# Substitutions in a nanobody directed at an SCP2 domain protein

The target is an SCP2 sterol-binding domain-containing protein from Actinomycetota.

Target sequence: MTDATAEFFDALSQSGHEPLLEKAKGTVSFELTNGTRVECWLVTLENGDVNVSRKNAKADCTVRVNKDLFEAIAAGQANAMAAFLRGEVAIDGDMELMALFQRVFPGPPTKRPRRQNGGSVGRSS

Starting nanobody sequence: QVQLVESGGGLVQAGGSLRLSCAASGFTISIFNFAWYRQAPGKEREWVAAIFPGGGSTKYADSVKGRFTISRDNAKNTVYLQMNSLKPEDTAVYYCYVWFFGQYWGQGTQVTVSA

The two are predicted to dock like this:
């Protein structure tokens, strides 16, 4: 059994160049609460390149969310924007950076396909 | 070009089993999250299961825990949903879904479980 959070961030760092993030530059820190503990993941973005580390450093944007909810969002079970509007995700700092980064998170499929014949495509592209 | 093709649906009696396949082309599945969704007539689309990269972590809707197993075979570039102990309420069109640059799914595969 492995840690779904670590699997997500490891995969994100291995995706290489991400065209959706080409205009994003800066750092996003994820502070994931798990009971009384907080896990930190630092994502560095430059020209579509994504680096992930466990450094506890000041970031341009900090996202705070319960680890279980984060994993549900990453699994496509929960919607990130809906959770933010309900106050379950706190975001501090550069909101434009977070909005661009959020496009790589999954959400429920929409009715309008982008790339698949006869299927639907979510809001990310 | 990214493409997902679902297959393996059909008609089965309650208590039976089916294995759904989602064959991916245009990318290597090993580093992406996959999920299965389903939609019954007149109902909203329902999340069923997800698998994280590396094949270690899986998540399931409560309605299918213990009966369904999501898996991946990176050598075949394919994600599976093994469905056991099927019930009439499992009747739906099942969709495979991937997070990749955009979000992709296919036409789905029909599963019908008769009493």
């Amino acid at each position: 059994m492995t840690d779904a959070t670590a699997e997500f961030f490891d995969a994100l760092s291995q995706s290489g160049h991400e065209p959706l993030l080409e205009k994003a530059k800066g750092t996003v820190s994820f502070e994931l609460t798990n009971g009384t503990r907080v896990e930190c993941w630092l994502v560095t973005l430059e020209n579509g390149d994504v680096n992930v580390s466990r450094k506890n450093a000041k970031a341009d944007c900090t996202v705070r969310v319960n680890k279980d909810l984060f994993e549900a969002i990453a699994a496509g079970q929960a919607n990130a924007m809906a959770a933010f509007l309900r106050g379950e995700v706190a975001i501090d700092g550069d909101m434009e950076l977070m909005a661009l980064f959020q496009r790589v998170f999954p959400g429920p499929p929409t009715k309008r396909p982008r790339r698949q014949n006869g299927g639907s495509v979510g809001r990310s592209s | 070009q990214v493409q997902l093709v679902e297959s393996g649906g059909g008609l089965v009696q309650a208590g039976g089993s089916l294995r759904l396949s989602c064959a991916a082309s245009g990318f290597t599945i090993s580093i992406f999250n996959f999920a299965w969704y389903r939609q019954a007539p007149g109902k909203e689309r329902e999340w069923v299961a997800a698998i994280f990269p590396g094949g270690g972590s899986t998540k399931y809707a409560d309605s299918v825990k213990g009966r369904f197993t999501i898996s991946r075979d990176n050598a075949k570039n394919t994600v599976y949903l093994q469905m056991n102990s099927l019930k009439p309420e499992d009747t739906a069109v099942y969709y495979c879904y991937v997070w990749f640059f955009g979000q992709y799914w296919g036409q789905g595969t029909q599963v019908t479980v008769s009493a």

All structures and outcomes reported here come from computation rather than measurement.

(1) The first design combines P53R, S57M, Y97W and Y104R. In the starting binder, the initial baseline, CDR2 residue P53 rests on target E7 and A11, and S57 hydrogen-bonds to target T2, A4 and E7. In CDR3, Y97 contacts target G107 and P109, while Y104 grazes target Q116 and S120. The set reads as a large loss for predicted binding. No reliable pose emerges, and no single substitution can be blamed.

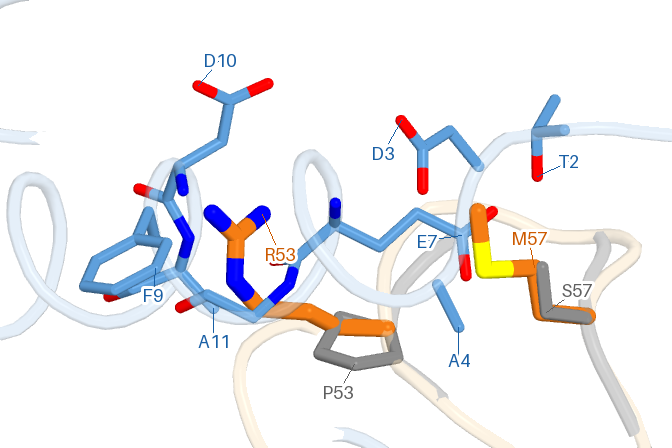
S57M and P53R are overlaid on the earlier pose near target T2, A4, E7 and A11, with old side chains gray, new ones orange and target residues blue. Throughout, dashed lines are the polar contacts of just the one model drawn; the text counts only contacts that most of the models share.

(2) P53D alone replaces the proline lying against target E7 and A11. This binder is expected to bind far less avidly than the baseline. Its placement is uncertain, but a carboxylate beside target E7 would plausibly be repelled.

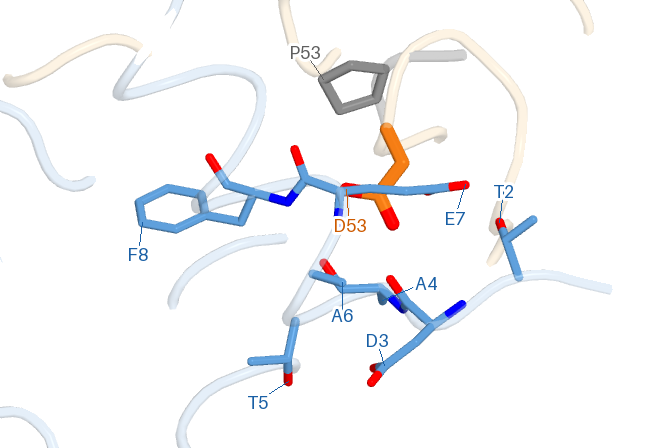
P53D is overlaid on the earlier pose near target A4, E7 and F8.

(3) G102P alters a CDR3 glycine with no persistent target contact. Predicted engagement is essentially unchanged, and the baseline stays. The proline also makes no lasting contact. Binder F100 gains target F8, possibly offsetting contacts lost by binder Y97 and W99.

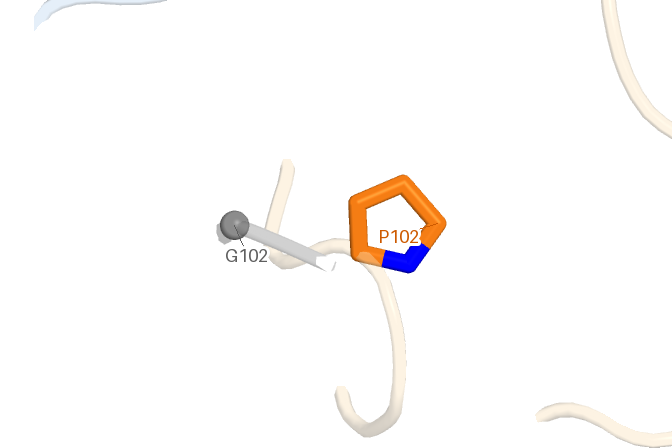
G102P is shown with the old binder overlaid on the new pose and no target residue close enough to draw.

(4) F100P replaces a CDR3 phenylalanine that has no stable hold on the target. The modelled association improves, and this design becomes the baseline. The pose shifts, P100 settles against target V104, and framework W47 gains target G76. Proline may stiffen the loop in a shape that suits this nonpolar surface.

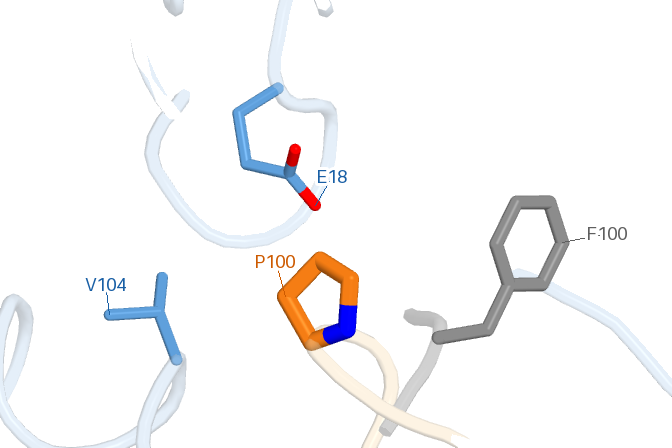
F100P is shown with target E18 and V104.

(5) Consider W99F, in CDR3, where tryptophan covers target A74, A75 and P106 and hydrogen-bonds to the A74 backbone. Predicted affinity is lowered relative to the baseline, so W99 stays. Phenylalanine lies against target A75, G76 and P106 but lacks the indole NH. Losing the bond and the packing at target A74 probably explains the cost.

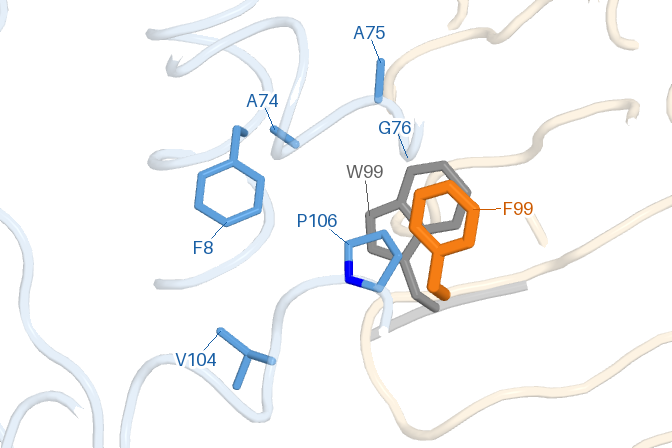
W99F is shown with target A74, A75, G76 and P106.

(6) G56R adds a side chain to a CDR2 glycine whose backbone hydrogen-bonds to target E7. With it installed, the nanobody is predicted to be an equivalent binder, and the baseline stands. Arginine keeps that bond and adds a salt bridge to target E7, whose benefit may be cancelled by the cost of desolvating and ordering the side chain.

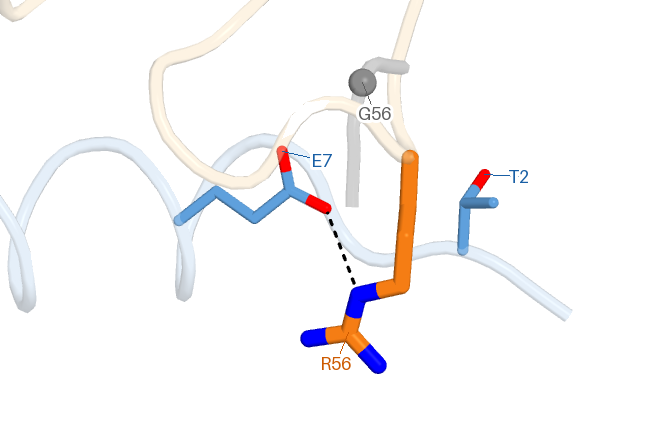
G56R is shown with target T2 and E7.

(7) G55I and S57N change two CDR2 residues that hydrogen-bond to target E7, with S57 also touching target A4. The pair amounts to a large predicted loss for binding and is dropped. No dependable pose is found. Larger side chains may distort the turn around target E7, although their effects cannot be separated.

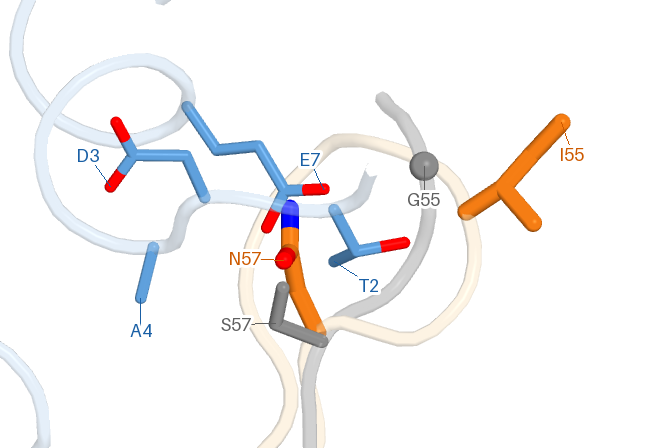
S57N and G55I are overlaid on the earlier pose near target A4 and E7.

(8) S57D and F101N replace the same serine, bonded to target E7, and a CDR3 phenylalanine that skims target E18 and L20. The binder is expected to bind far less avidly than the baseline and is discarded. Its contacts cannot be assigned reliably. Repulsion from target E7 is plausible, as in design 2, but losing the aromatic ring may also matter.

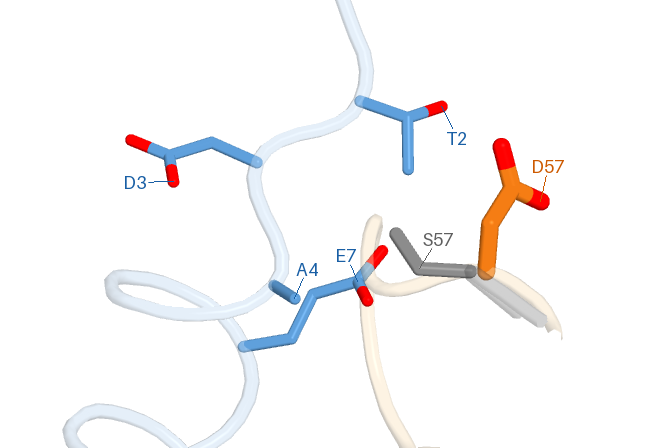
S57D is overlaid on the earlier pose near target D3, A4 and E7.

(9) This design combines F32Y, F34V, G56R and Q103H. The two CDR1 phenylalanines lack lasting target contacts, G56 bonds through its backbone to target E7, and Q103 in CDR3 brushes target R114. Predicted engagement intensifies, and all four substitutions enter the baseline. H103 hydrogen-bonds to the backbone of target R103, binder R56 rests on target T2, and binder Y32 and V34 still lack steady contacts. The histidine bond is a plausible contributor, since G56R alone is neutral, but it is not tested separately.

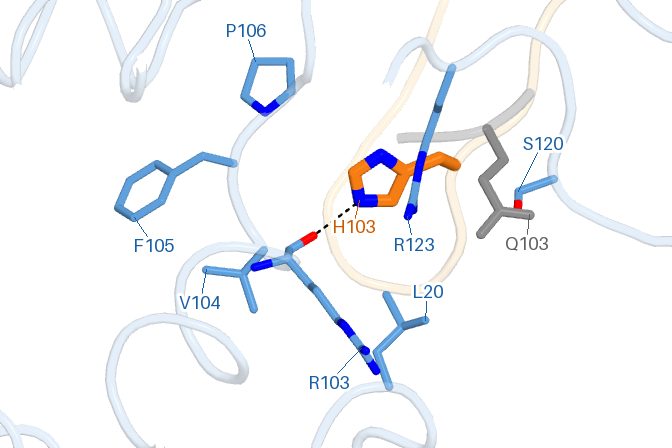
Q103H is shown with target R103, V104, F105 and P106.

(10) N33I and G54S alter a CDR1 asparagine that lightly touches target F8 and A74 and a CDR2 glycine that grazes target E7. The computed association improves, and both are carried forward. S54 hydrogen-bonds to target E7 through both backbone and hydroxyl, while I33 remains in light contact. Binder Y60 gains a backbone bond to target Q77, and binder S57 loses its backbone bond to target E7. The serine at 54 may suit the carboxylate, but either substitution could be responsible.

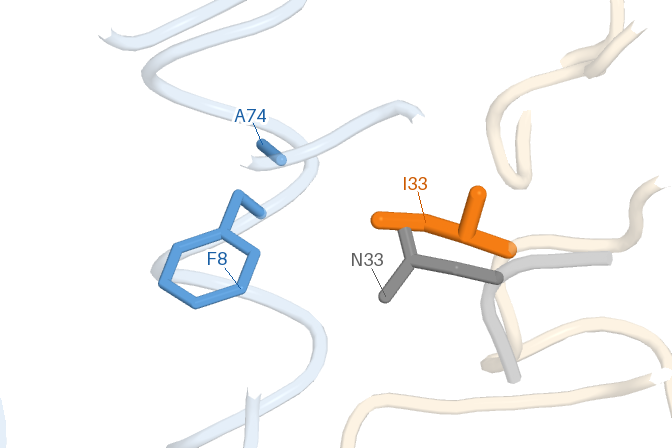
N33I is shown with target F8 and A74.

(11) I33W, P53K, Y97I and Y104H come together. Beforehand, I33 brushes target F8 and A74, while P53, Y97 and Y104 lie against target E7, P106 and G122, respectively. Predicted affinity falls far below that of the baseline, which is retained. In a shifted pose, W33 covers target F8, A74 and A75 and K53 bonds to target Q14, but I97 and H104 make little or no contact. Added bulk and lost tyrosine packing may together displace the binder.

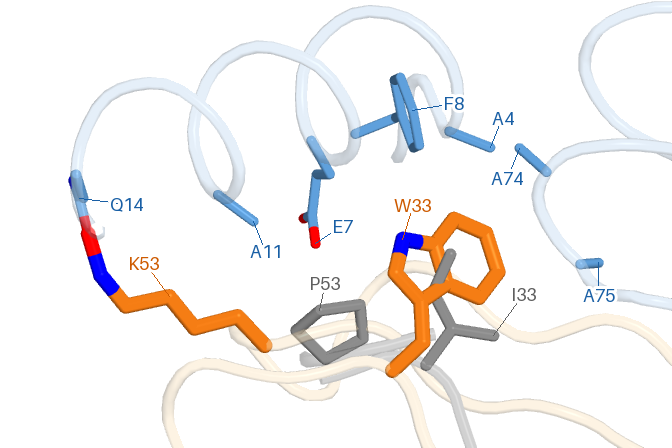
I33W and P53K are shown with target E7, F8, Q14, A74 and A75.

(12) W99G and H103D replace the tryptophan spanning target A74 to G76 and P106, and the histidine touching target R103 and V104. With both installed, the nanobody is predicted to be an inferior binder, and neither is kept. The pose shifts, G99 has no stable contact, and D103 only grazes target R123. The likely cost is the loss of packing and of both side chains' hydrogen bonds to the target backbone.

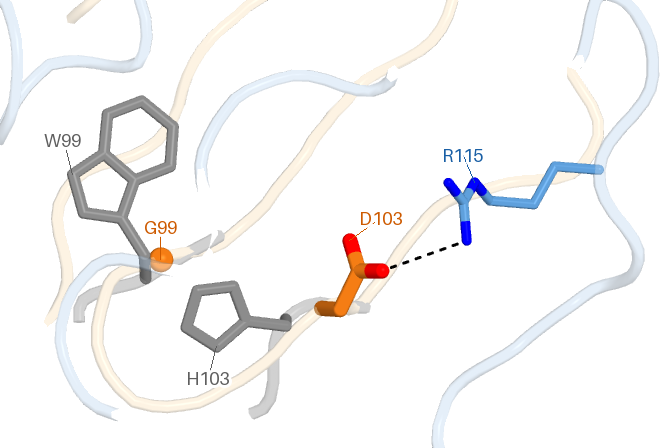
H103D and W99G are shown with target R115, the old binder overlaid on the new pose.

(13) F101L shrinks a residue that now lies against target L12, S15, E18, L21 and V104. It registers as neutral for predicted binding and is not adopted. Leucine keeps target L12, S15 and E18, and binder P100 gains target F8, suggesting that an aromatic ring is dispensable here.

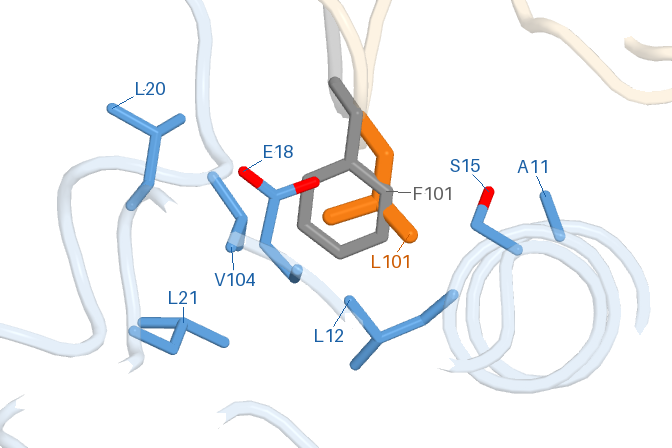
F101L is shown with target L12, S15, E18, L21 and V104.

(14) R56M replaces an arginine that now only skims target M1 and T2. The binder is expected to bind about as avidly as the baseline, which keeps R56. Methionine makes glancing contact with target M1 and E7. As in design 6, positive charge at this position seems to add little.

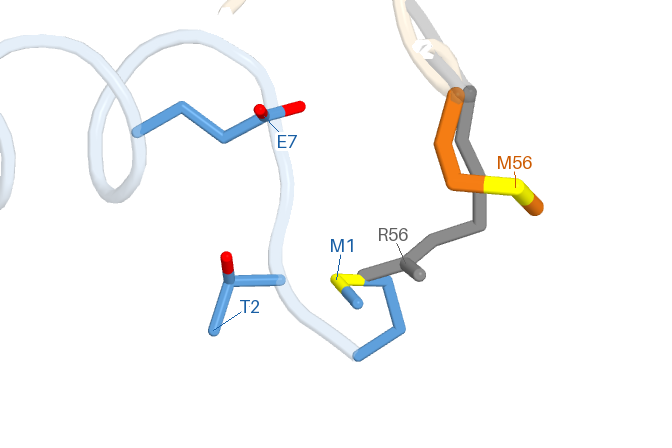
R56M is shown with target M1, T2 and E7.

(15) I31V in CDR1 accompanies P53S, G55T and S57G. I31 rests on target Q14, P53 on target E7 and S57 on target A4, while G55 just reaches target E7. Modelled engagement wanes sharply, and the set is dropped. The pose shifts, with V31 keeping target Q14 and T55 bonding to target E7, but S53 and G57 make only faint contact. Reshaping the CDR2 turn may cost more than the new bonds return.

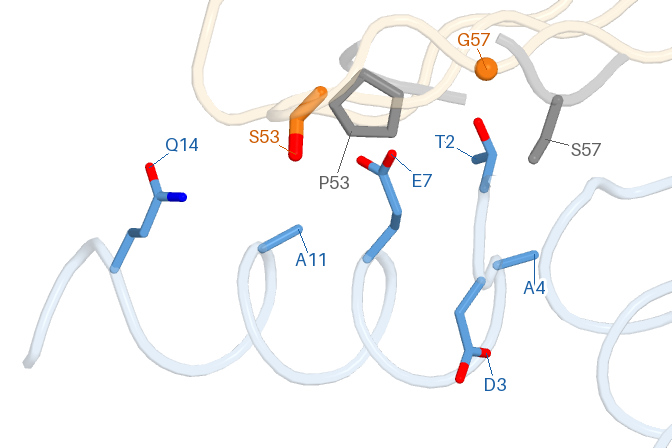
S57G and P53S are shown with target T2, A4, E7, A11 and Q14.

(16) S54R and F101I replace the serine bonded to target E7 and the phenylalanine on the patch around target L12, L21 and V104. The predicted association deteriorates, so the baseline stays. R54 trades the bonds to target E7 for a salt bridge with target D10, and I101 loses target L21 and V104. Leucine sheds the same contacts harmlessly in design 13, which points toward S54R, although isoleucine's branching could also contribute.

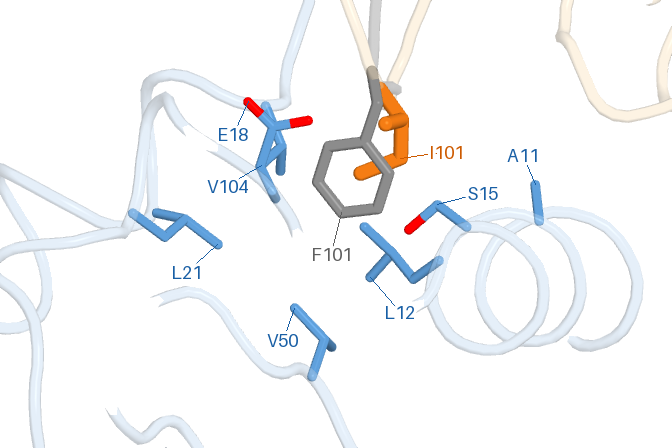
F101I is shown with target L12, S15, E18, L21 and V104.

(17) Consider P53I, at the proline resting on target E7. Predicted affinity is neither clearly raised nor lowered, and P53 is retained. Isoleucine bonds through its backbone to target E7 and lies against target D10 and A11, while some contacts elsewhere lapse. The position apparently accepts another nonpolar side chain.

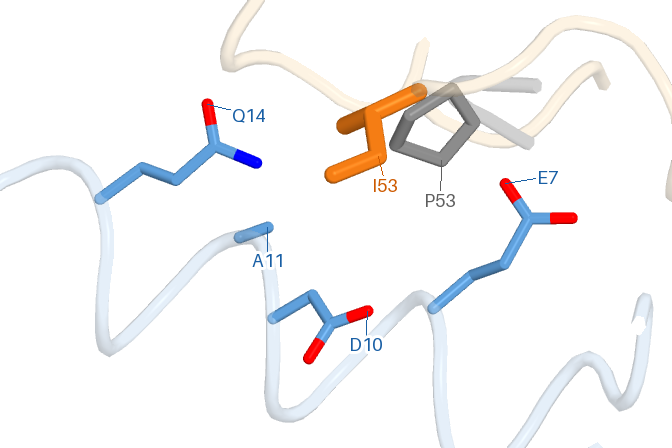
P53I is shown with target E7, D10, A11 and Q14.

The best design overall is design 10, which carries F32Y, N33I, F34V, G54S, G56R, F100P and Q103H. It is predicted to bind far better than the starting nanobody, and its interface is modelled with confidence.

Final sequence: QVQLVESGGGLVQAGGSLRLSCAASGFTISIYIVAWYRQAPGKEREWVAAIFPSGRSTKYADSVKGRFTISRDNAKNTVYLQMNSLKPEDTAVYYCYVWPFGHYWGQGTQVTVSA

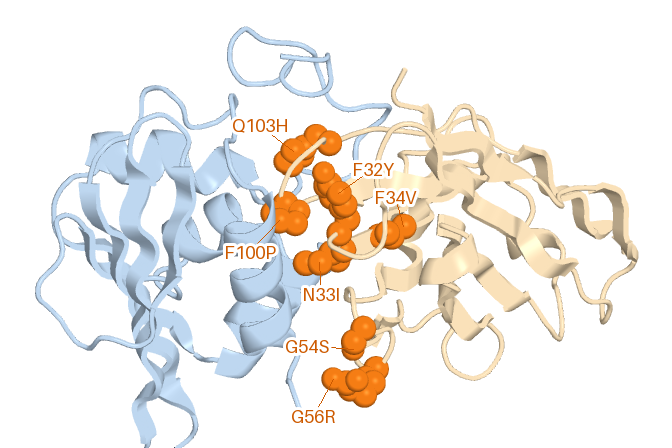
The final complex is shown with the target pale blue, the binder pale orange and the side chains that differ from the start as orange spheres.

The predictions favor a binder that surrounds target E7 with a compact CDR2 turn: nonpolar proline or isoleucine at 53, serines at 54 and 57, and glycine at 55. Position 56 is permissive. Binder W47, A50, F52 and K59, which are never varied, cover the helix end around target A75.

In CDR3, they favor tryptophan at 99 for packing and a bond to the target A74 backbone, proline at 100 against target V104, and phenylalanine or leucine at 101 near target L12. Histidine at 103 offers a further bond to the target backbone, though its support, like that for the residues at 54, 55 and 57, comes only from combined substitutions.

They disfavor aspartate near target E7, a smaller residue at 99, and combinations that replace S57 or the tyrosines at 97 and 104. An added salt bridge or hydrogen bond does not by itself ensure better predicted binding.